Biochemist: What stands out at the site on this Pseudomonas peptidase inhibitor I78 family protein is an isoleucine in the loop near its N-terminus. We start from a nanobody, with residues numbered sequentially along each chain.

Target: MTTDILGPIRHLIGNRYVPGVKAYISELTGFTIVTGPDEITTSEVNPKRLKIRCDSTGYISSFHIG

Starting nanobody: QVQLQESGGGLVQAGGSLRLSCAASERIDDDYVVGWFRQGPGKEREFAAAILWFNGFPYYADSVKGRFTISRDNDKNTVYLQMNSLKPDDTAVYYCAAYVIYNIYTVDTEKNYDYWGQGTQVTVSS

Here is the predicted structure of the unmutated complex.
């Protein structure tokens, strides 16, 4: 029984990534900066940014705030 | 460095409502989580609600969902806990707490919270 910031979107892990999912993730978490796995970002830490990570076959594998 | 001060506790009849406030001594930065924990008589302190400061997104324990609403006011540097449909089991000392995210996403674990207020007593009579 654990409540966390990413709880509302954990059900997306294992699903195929499509760019439209960014808006859905934004709605469920309140993050307005949501980046997909193919988007280039700098290495700076941004606590308002939610990164979507995918495995090599294009399925969502994890999320990271930074 | 952040100091937290709770207010708004008191005695209320079952079914009643009460609003708690938590004022911070300094401006709360965007990477903070602010939460409410409570400790009833003879019980361990438990999570009630939390809010991610920068976007106001709330998180609730199952025991309070639908009855409590957490919110924040950027201008007043204050977090609120609106408690409706109060039950005797809600009787507790309510503590405001905060921590900086830094890869700590679990909001219901009290050991993750670095800053704590002194608590405010809420008593719900039957």
């Amino acid at each position: 029984m654990t409540t966390d910031i990413l709880g509302p979107i954990r059900h997306l892990i294992g699903n195929r990534y499509v760019p439209g999912v960014k808006a859905y993730i934004s709605e469920l978490t309140g993050f307005t900066i949501v980046t997909g796995p193919d988007e280039i970002t700098t290495s700076e830490v941004n606590p308002k940014r939610l990164k979507i990570r995918c495995d090599s076959t294009g399925y969502i594998s994890s999320f990271h705030i930074g | 460095q952040v100091q937290l001060q709770e207010s708004g506790g008191g005695l209320v009849q079952a079914g009643g409502s009460l609003r708690l406030s938590c004022a911070a001594s300094e401006r709360i930065d965007d990477d903070y989580v602010v939460g409410w924990f409570r400790q009833g008589p003879g019980k361990e302190r438990e999570f009630a609600a939390a809010i991610l400061w920068f976007n106001g997104f709330p998180y609730y324990a199952d025991s309070v969902k639908g009855r409590f609403t957490i919110s924040r006011d950027n201008d007043k540097n204050t977090v609120y806990l609106q408690m409706n449909s109060l039950k005797p089991d809600d009787t507790a000392v309510y503590y405001c707490a905060a921590y900086v995210i830094y890869n700590i996403y679990t909001v219901d674990t009290e050991k993750n919270y670095d800053y704590w207020g002194q608590g405010t007593q809420v008593t719900v009579s039957s």

How does it meet that isoleucine?

Structural biologist: All the structures and binding effects here are inferred by computation, and none is measured. The isoleucine, target I5, is surrounded by binder L52, Y59, I101 and V107, while CDR3 makes backbone hydrogen bonds with target T3 and I5. CDR2 covers target L28 to F31, and CDR1 reaches target P47 and K48.

Biochemist: What does L52M+N55D+F57R do in CDR2?

Structural biologist: It is predicted to be deleterious, and the variant cannot be placed reliably. L52 originally touches target I5 and F31, N55 hydrogen-bonds to the backbone of target T29 and G30, and F57 covers target L28 to G30. New charges may suit this uncharged stretch poorly.

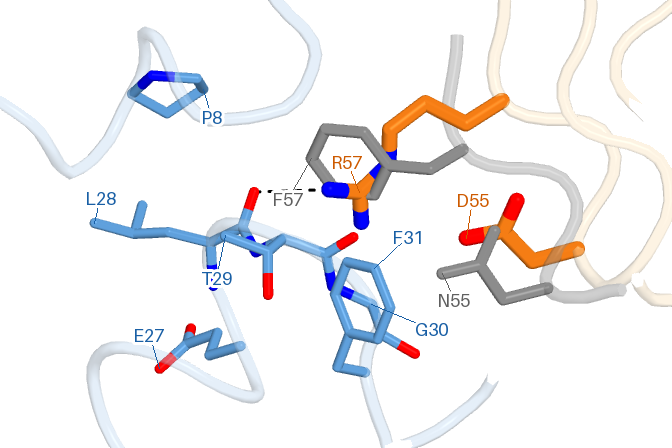
F57R and N55D near target L28 to F31, with old side chains gray, new ones orange and target residues blue. Throughout, dashed lines are the polar contacts of just the one model drawn; the text follows the consensus of the predictions, so the two can differ.

Biochemist: And D30K+F54W+Y105F+D108S?

Structural biologist: That is predicted to destabilize the complex, leaving its geometry uncertain. D30K reverses a charge paired with target K48, and Y105F removes the hydroxyl available to target H64 and I65. The contacts of F54 with target F31 and D108 with target T3 are altered too, so the cause stays open.

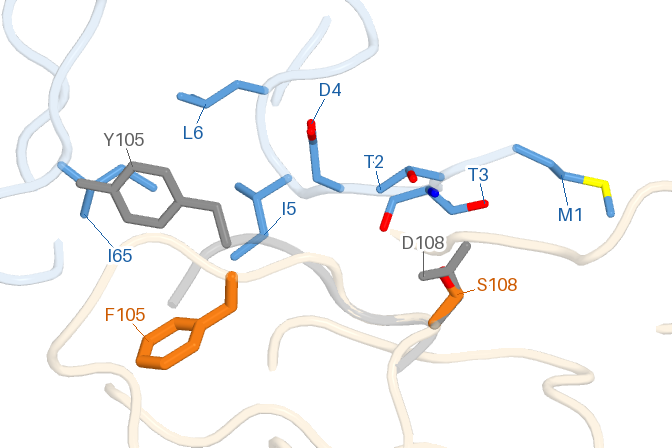
Y105F and D108S near target T3, I5 and I65, overlaid on the earlier pose.

Biochemist: How does L52V+F54I+Y59R fare?

Structural biologist: The prediction is deleterious, with no dependable binding mode. Smaller side chains at 52 and 54 may cover target F31 less well, and arginine brings a charge where Y59 lies along target T3 to I5.

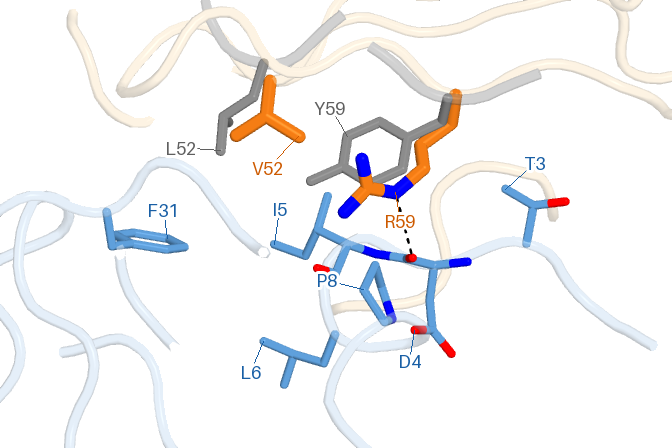
Y59R and L52V near target T3, I5 and F31.

Biochemist: The next step is F54G+N55S+Y105L+D108S.

Structural biologist: It is predicted to destabilize the complex, and the new contacts are unclear. Gone are the rings against target F31 and K48 and against target L6 and I65, while serine shortens the hydrogen-bonding side chains at 55 and 108.

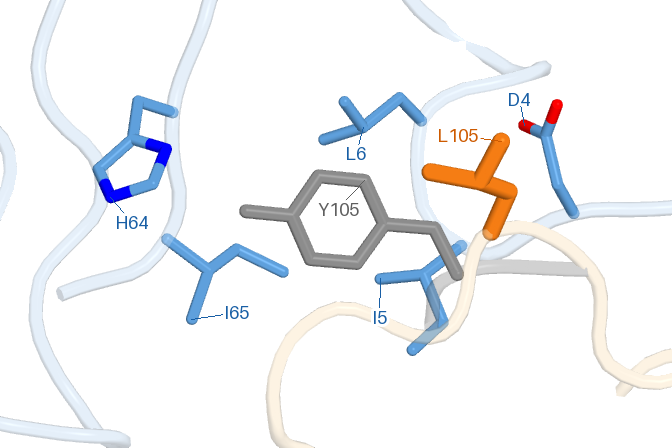
Y105L near target L6, H64 and I65, overlaid on the earlier pose.

Biochemist: What about L52E+F57S+Y59M?

Structural biologist: Predicted to be deleterious, without a trustworthy arrangement. Glutamate would put a charge between hydrophobic target I5 and F31, and the other swaps remove aromatic cover from target G30 and I5.

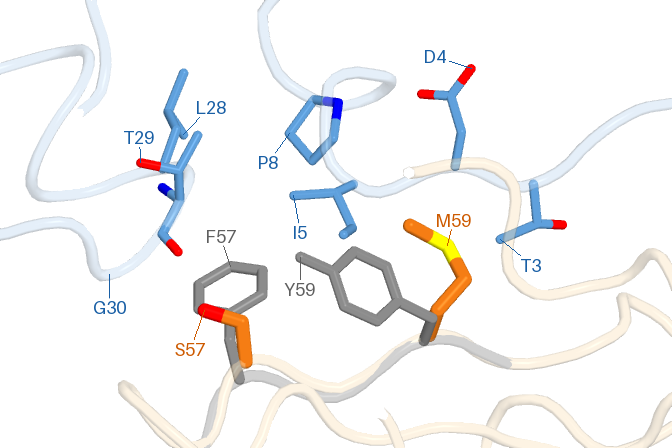
Y59M and F57S near target I5 and L28 to G30, overlaid on the earlier pose.

Biochemist: And D30N+F54L+N55L?

Structural biologist: This is predicted to destabilize the complex, so the starting nanobody remains the working design. The variant's position is unresolved, but asparagine cannot keep the salt bridge to target K48, and leucines replace both the ring on target F31 and the amide bonded to the target backbone.

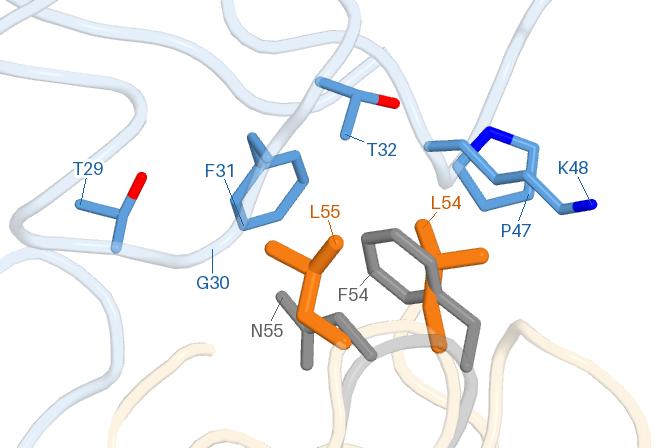
F54L and N55L near target G30, F31 and K48, overlaid on the earlier pose.

Biochemist: What comes of D31G+F57W+Y102G?

Structural biologist: It is predicted to be strongly beneficial and becomes the working design. W57 covers target L28 to G30 as phenylalanine did, perhaps better with its broader ring. G31 only grazes target P47, where aspartate rested, and G102 brushes target I65, whereas tyrosine had no consistent partner. L52 loses target I5. The glycines might let the loops settle, but no swap can be credited alone.

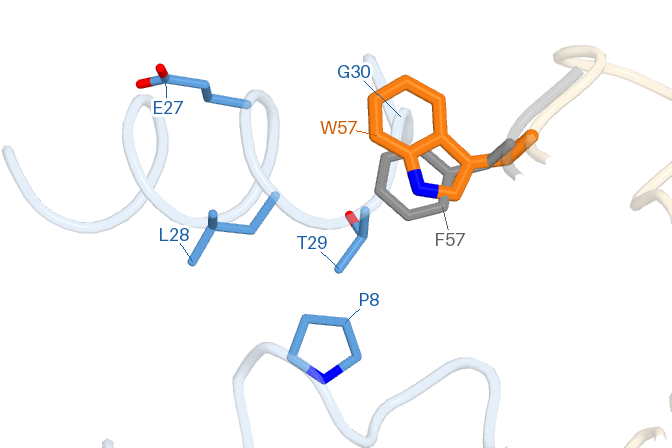
F57W beside target L28, T29 and G30.

Biochemist: From there, G31D+V33I+D108V?

Structural biologist: A large destabilization of the complex is predicted, with no reliable placement. Aspartate returns near target P47, and position 33 grows beside target I5. Valine cannot make the side-chain hydrogen bond that D108 offers target T3, which may contribute.

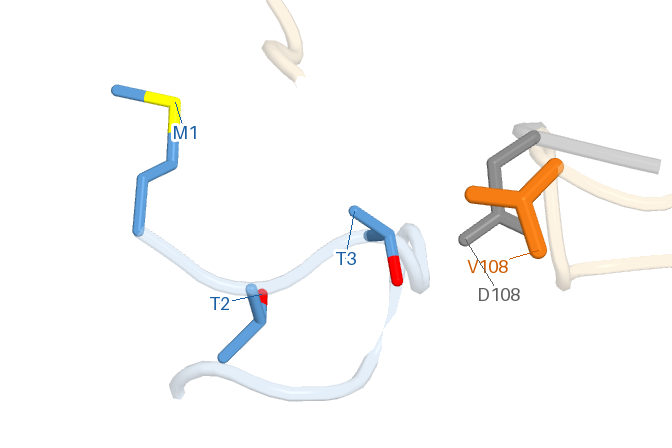
D108V near target T2 and T3.

Biochemist: What about G31L+F54Y+N55L?

Structural biologist: That is predicted to be strongly deleterious, and the model settles on no convincing complex. It adds bulk near target P47 and a hydroxyl near target F31, and removes the amide facing the target backbone at G30.

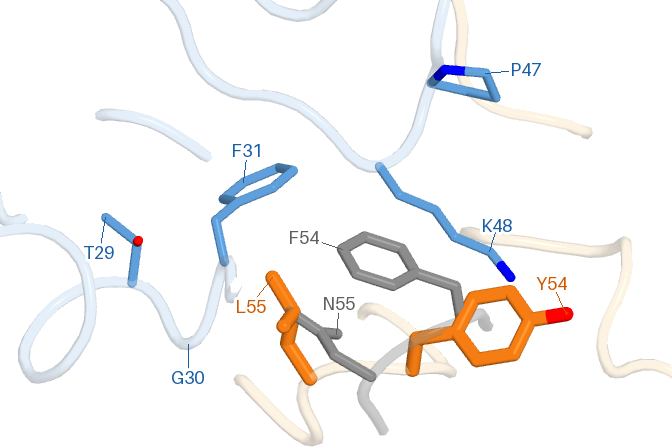
N55L and F54Y near target G30, F31 and K48.

Biochemist: How about I101V alone?

Structural biologist: It is predicted to stabilize the complex, and joins the working design. Valine still rests against target I5, and L52 regains its contact there. Removing a methyl group may let the surrounding side chains fit together better.

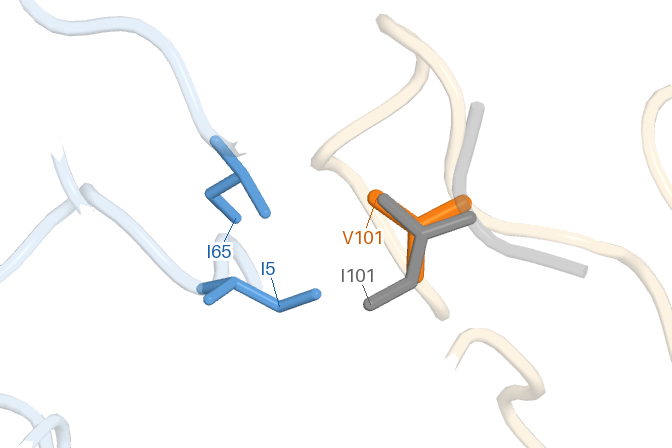
I101V beside target I5 and I65.

Biochemist: And Y105T alone?

Structural biologist: The swap is predicted to be deleterious, so tyrosine stays. Threonine keeps the backbone bond to target I5 and the contact with target L6, and adds hydrogen bonds to target D4 and R10. But it gives up the tyrosine's packing and hydrogen bond at target I65. V101 now touches that residue, apparently without compensating.

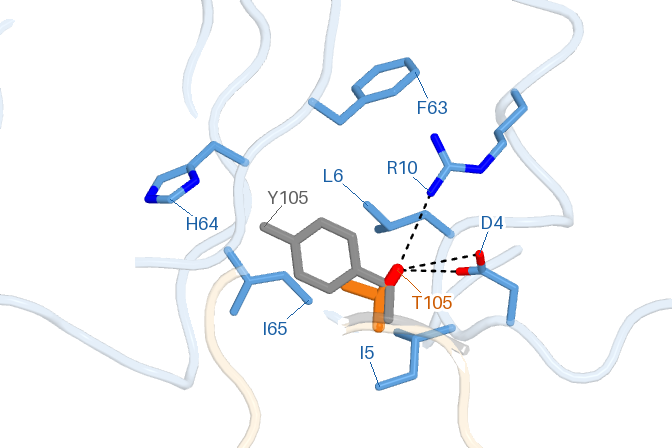
Y105T among target D4, L6, R10 and I65.

Biochemist: Next comes G31Y+G102V+Y105L+T106S.

Structural biologist: It is predicted to destabilize the complex severely, leaving no credible pose. Replacing the glycines could crowd target P47 and I65 or stiffen the loops. Leucine also lacks the hydroxyl for the target I65 backbone, and serine trims a side chain touching target D4.

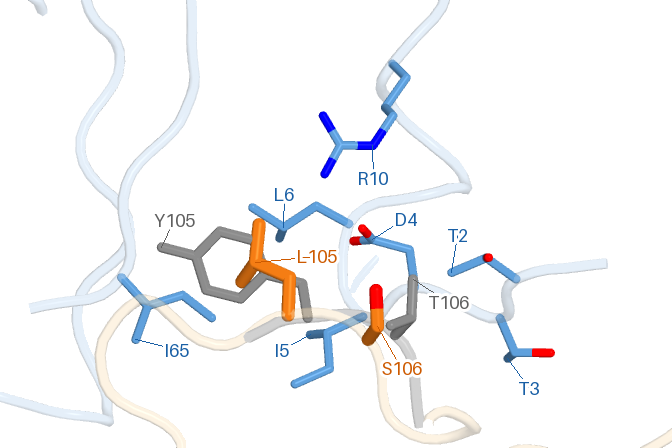
Y105L and T106S near target D4, L6 and I65.

Biochemist: And N55S+Y59E+Y105D+V107A?

Structural biologist: Strongly deleterious in the prediction, with contacts too uncertain to read. Y59 and V107 both shield target I5, so acid and alanine probably leave it exposed. Aspartate replaces the ring by target L6, and serine may fall short of the target G30 backbone.

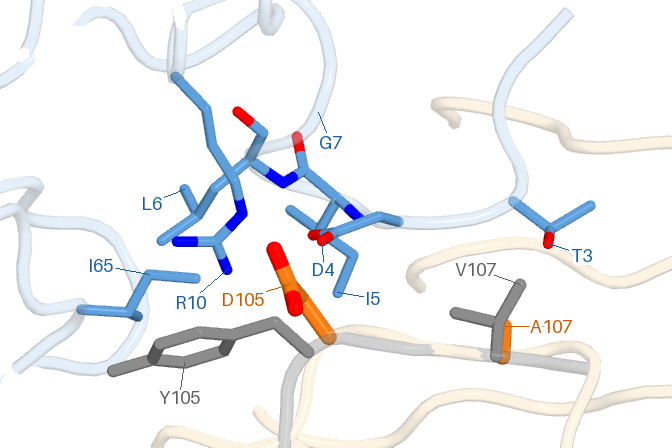
Y105D and V107A near target T3, I5 and L6, overlaid on the earlier pose.

Biochemist: What does N55D do by itself?

Structural biologist: It is predicted to destabilize the complex greatly, and no pose is well supported. N55 hydrogen-bonds to the backbone of target G30. Aspartate has nearly the same shape but is charged and cannot donate to a carbonyl, which suggests the amide matters.

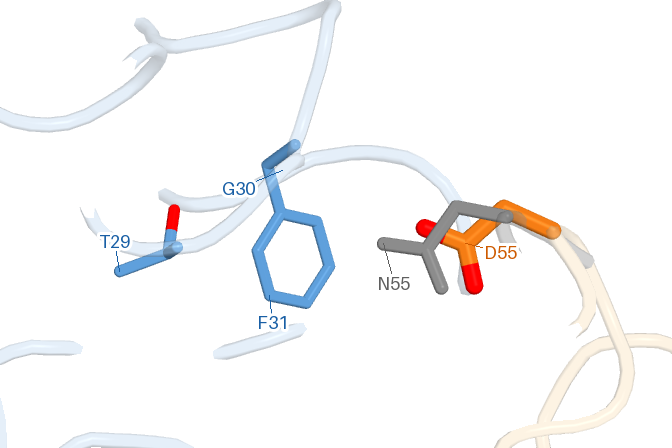
N55D near target T29, G30 and F31.

Biochemist: What about V33I+V100S+Y105T+T106N?

Structural biologist: The combination is predicted to be beneficial and is carried into the working design. I33 sits against target I5, which valine only grazed, though L52 loses that contact. T105 hydrogen-bonds to target D4 and R10 and touches target I5 and L6. S100, like valine, has no consistent partner, and N106 only skims target T3 and D4. Meanwhile, binder N103 gains hydrogen bonds to target H64 and the I65 backbone. It may be taking over the tyrosine's role, which would explain why Y105T fares differently in this company.

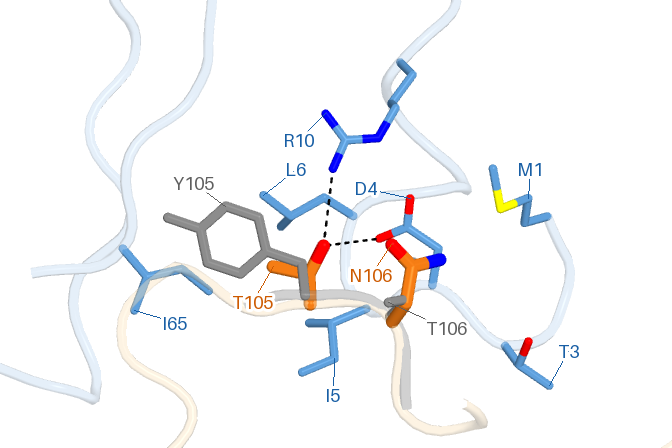
Y105T and T106N near target T3, D4, L6 and R10.

Biochemist: Then D30G+L52I+G102F+D108E?

Structural biologist: That is predicted to be highly deleterious. F102 reaches target V45, P47 and G66, but the salt bridge to target K48 and the hydrogen bond from 108 to target T3 disappear. Position 52 moves from target F31 to I5, while binder I33 and V101 lose I5, and V101 replaces N103 against target I65. The new contacts seem to cost more than they bring.

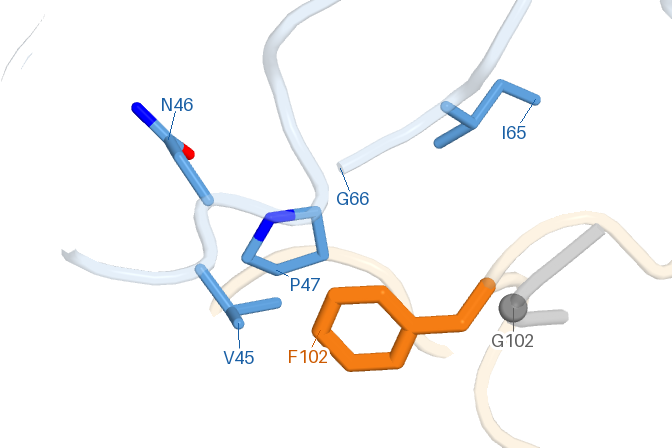
G102F near target V45, P47 and G66.

Biochemist: And D30N+N55R+Y59G+G102S?

Structural biologist: A sharp destabilization of the complex is predicted, with no clear docking. The charge paired with target K48, the amide at target G30 and the ring on target I5 all go, and serine adds a side chain near target I65.

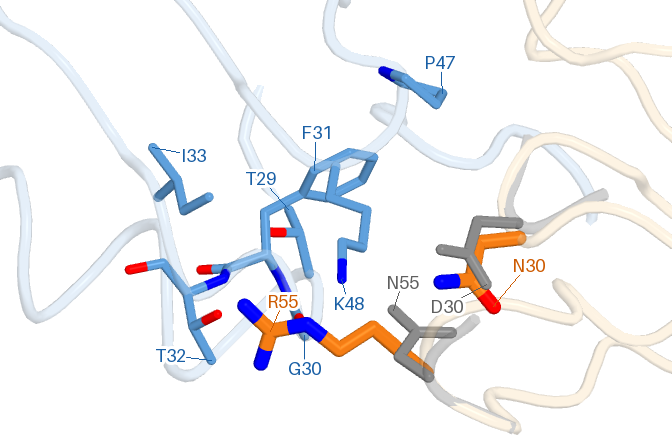
N55R and D30N near target G30 and K48, overlaid on the earlier pose.

Biochemist: How does D30R+V101F+T105V do?

Structural biologist: It is predicted to be strongly deleterious, and its interface cannot be trusted. Arginine may repel target K48, phenylalanine may crowd target I5, and valine lacks the hydroxyl for target D4 and R10.

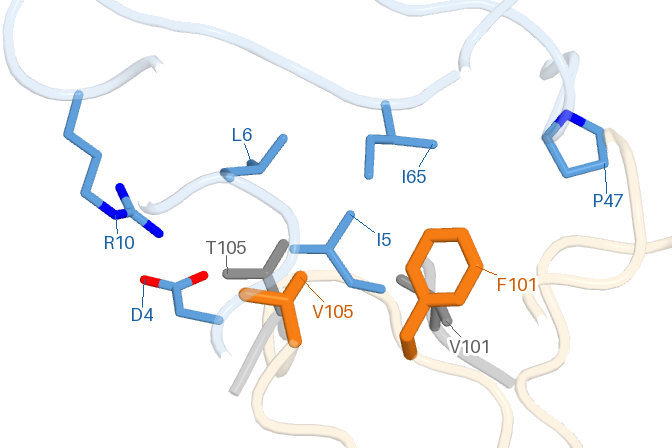
T105V and V101F near target D4, I5 and R10.

Biochemist: And T105E alone?

Structural biologist: It is predicted to destabilize the complex markedly. Glutamate forms a salt bridge with target R10 and keeps the backbone bond to target I5, but loses the hydrogen bond to target D4 and the packing against I5. Binder N103 also slips off target I65. A longer acid probably fits poorly so near target D4.

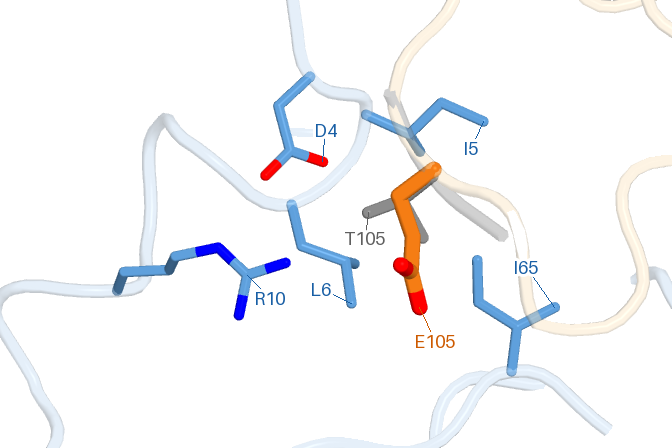
T105E near target D4, L6 and R10.

Biochemist: Which design comes out best overall?

Structural biologist: The one carrying D31G+V33I+F57W+V100S+I101V+Y102G+Y105T+T106N. It is predicted to bind far better than the start, though its modelled interface is only moderately certain.

Final nanobody: QVQLQESGGGLVQAGGSLRLSCAASERIDDGYIVGWFRQGPGKEREFAAAILWFNGWPYYADSVKGRFTISRDNDKNTVYLQMNSLKPDDTAVYYCAAYSVGNITNVDTEKNYDYWGQGTQVTVSS

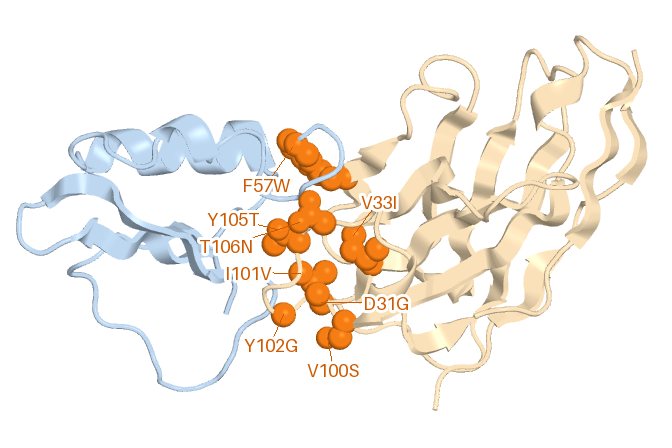
The whole final complex, with the target pale blue, the binder pale orange and changed side chains as orange spheres.

Biochemist: So what does this target want from a binder?

Structural biologist: The predictions favor a snug hydrophobic rim around target I5, made by binder I33, Y59, V101 and V107, with CDR3 backbone bonds to target T3 and I5. Binder F47 and D108 also hold target T3. L52 and F54 cover target F31, a broad aromatic at 57 lies over target T29 and G30, and D30 pairs with target K48.

They also favor neutral polar side chains: N55 at the target G30 backbone, and T105 between target D4 and R10, provided something like N103 engages target H64 and I65. The clearest things to avoid are aspartate at 55 and glutamate at 105. Replacing the glycines at 31 and 102, stripping aromatics from CDR2 and changing D30 or D108 also look unfavorable, though that evidence comes only from combined swaps.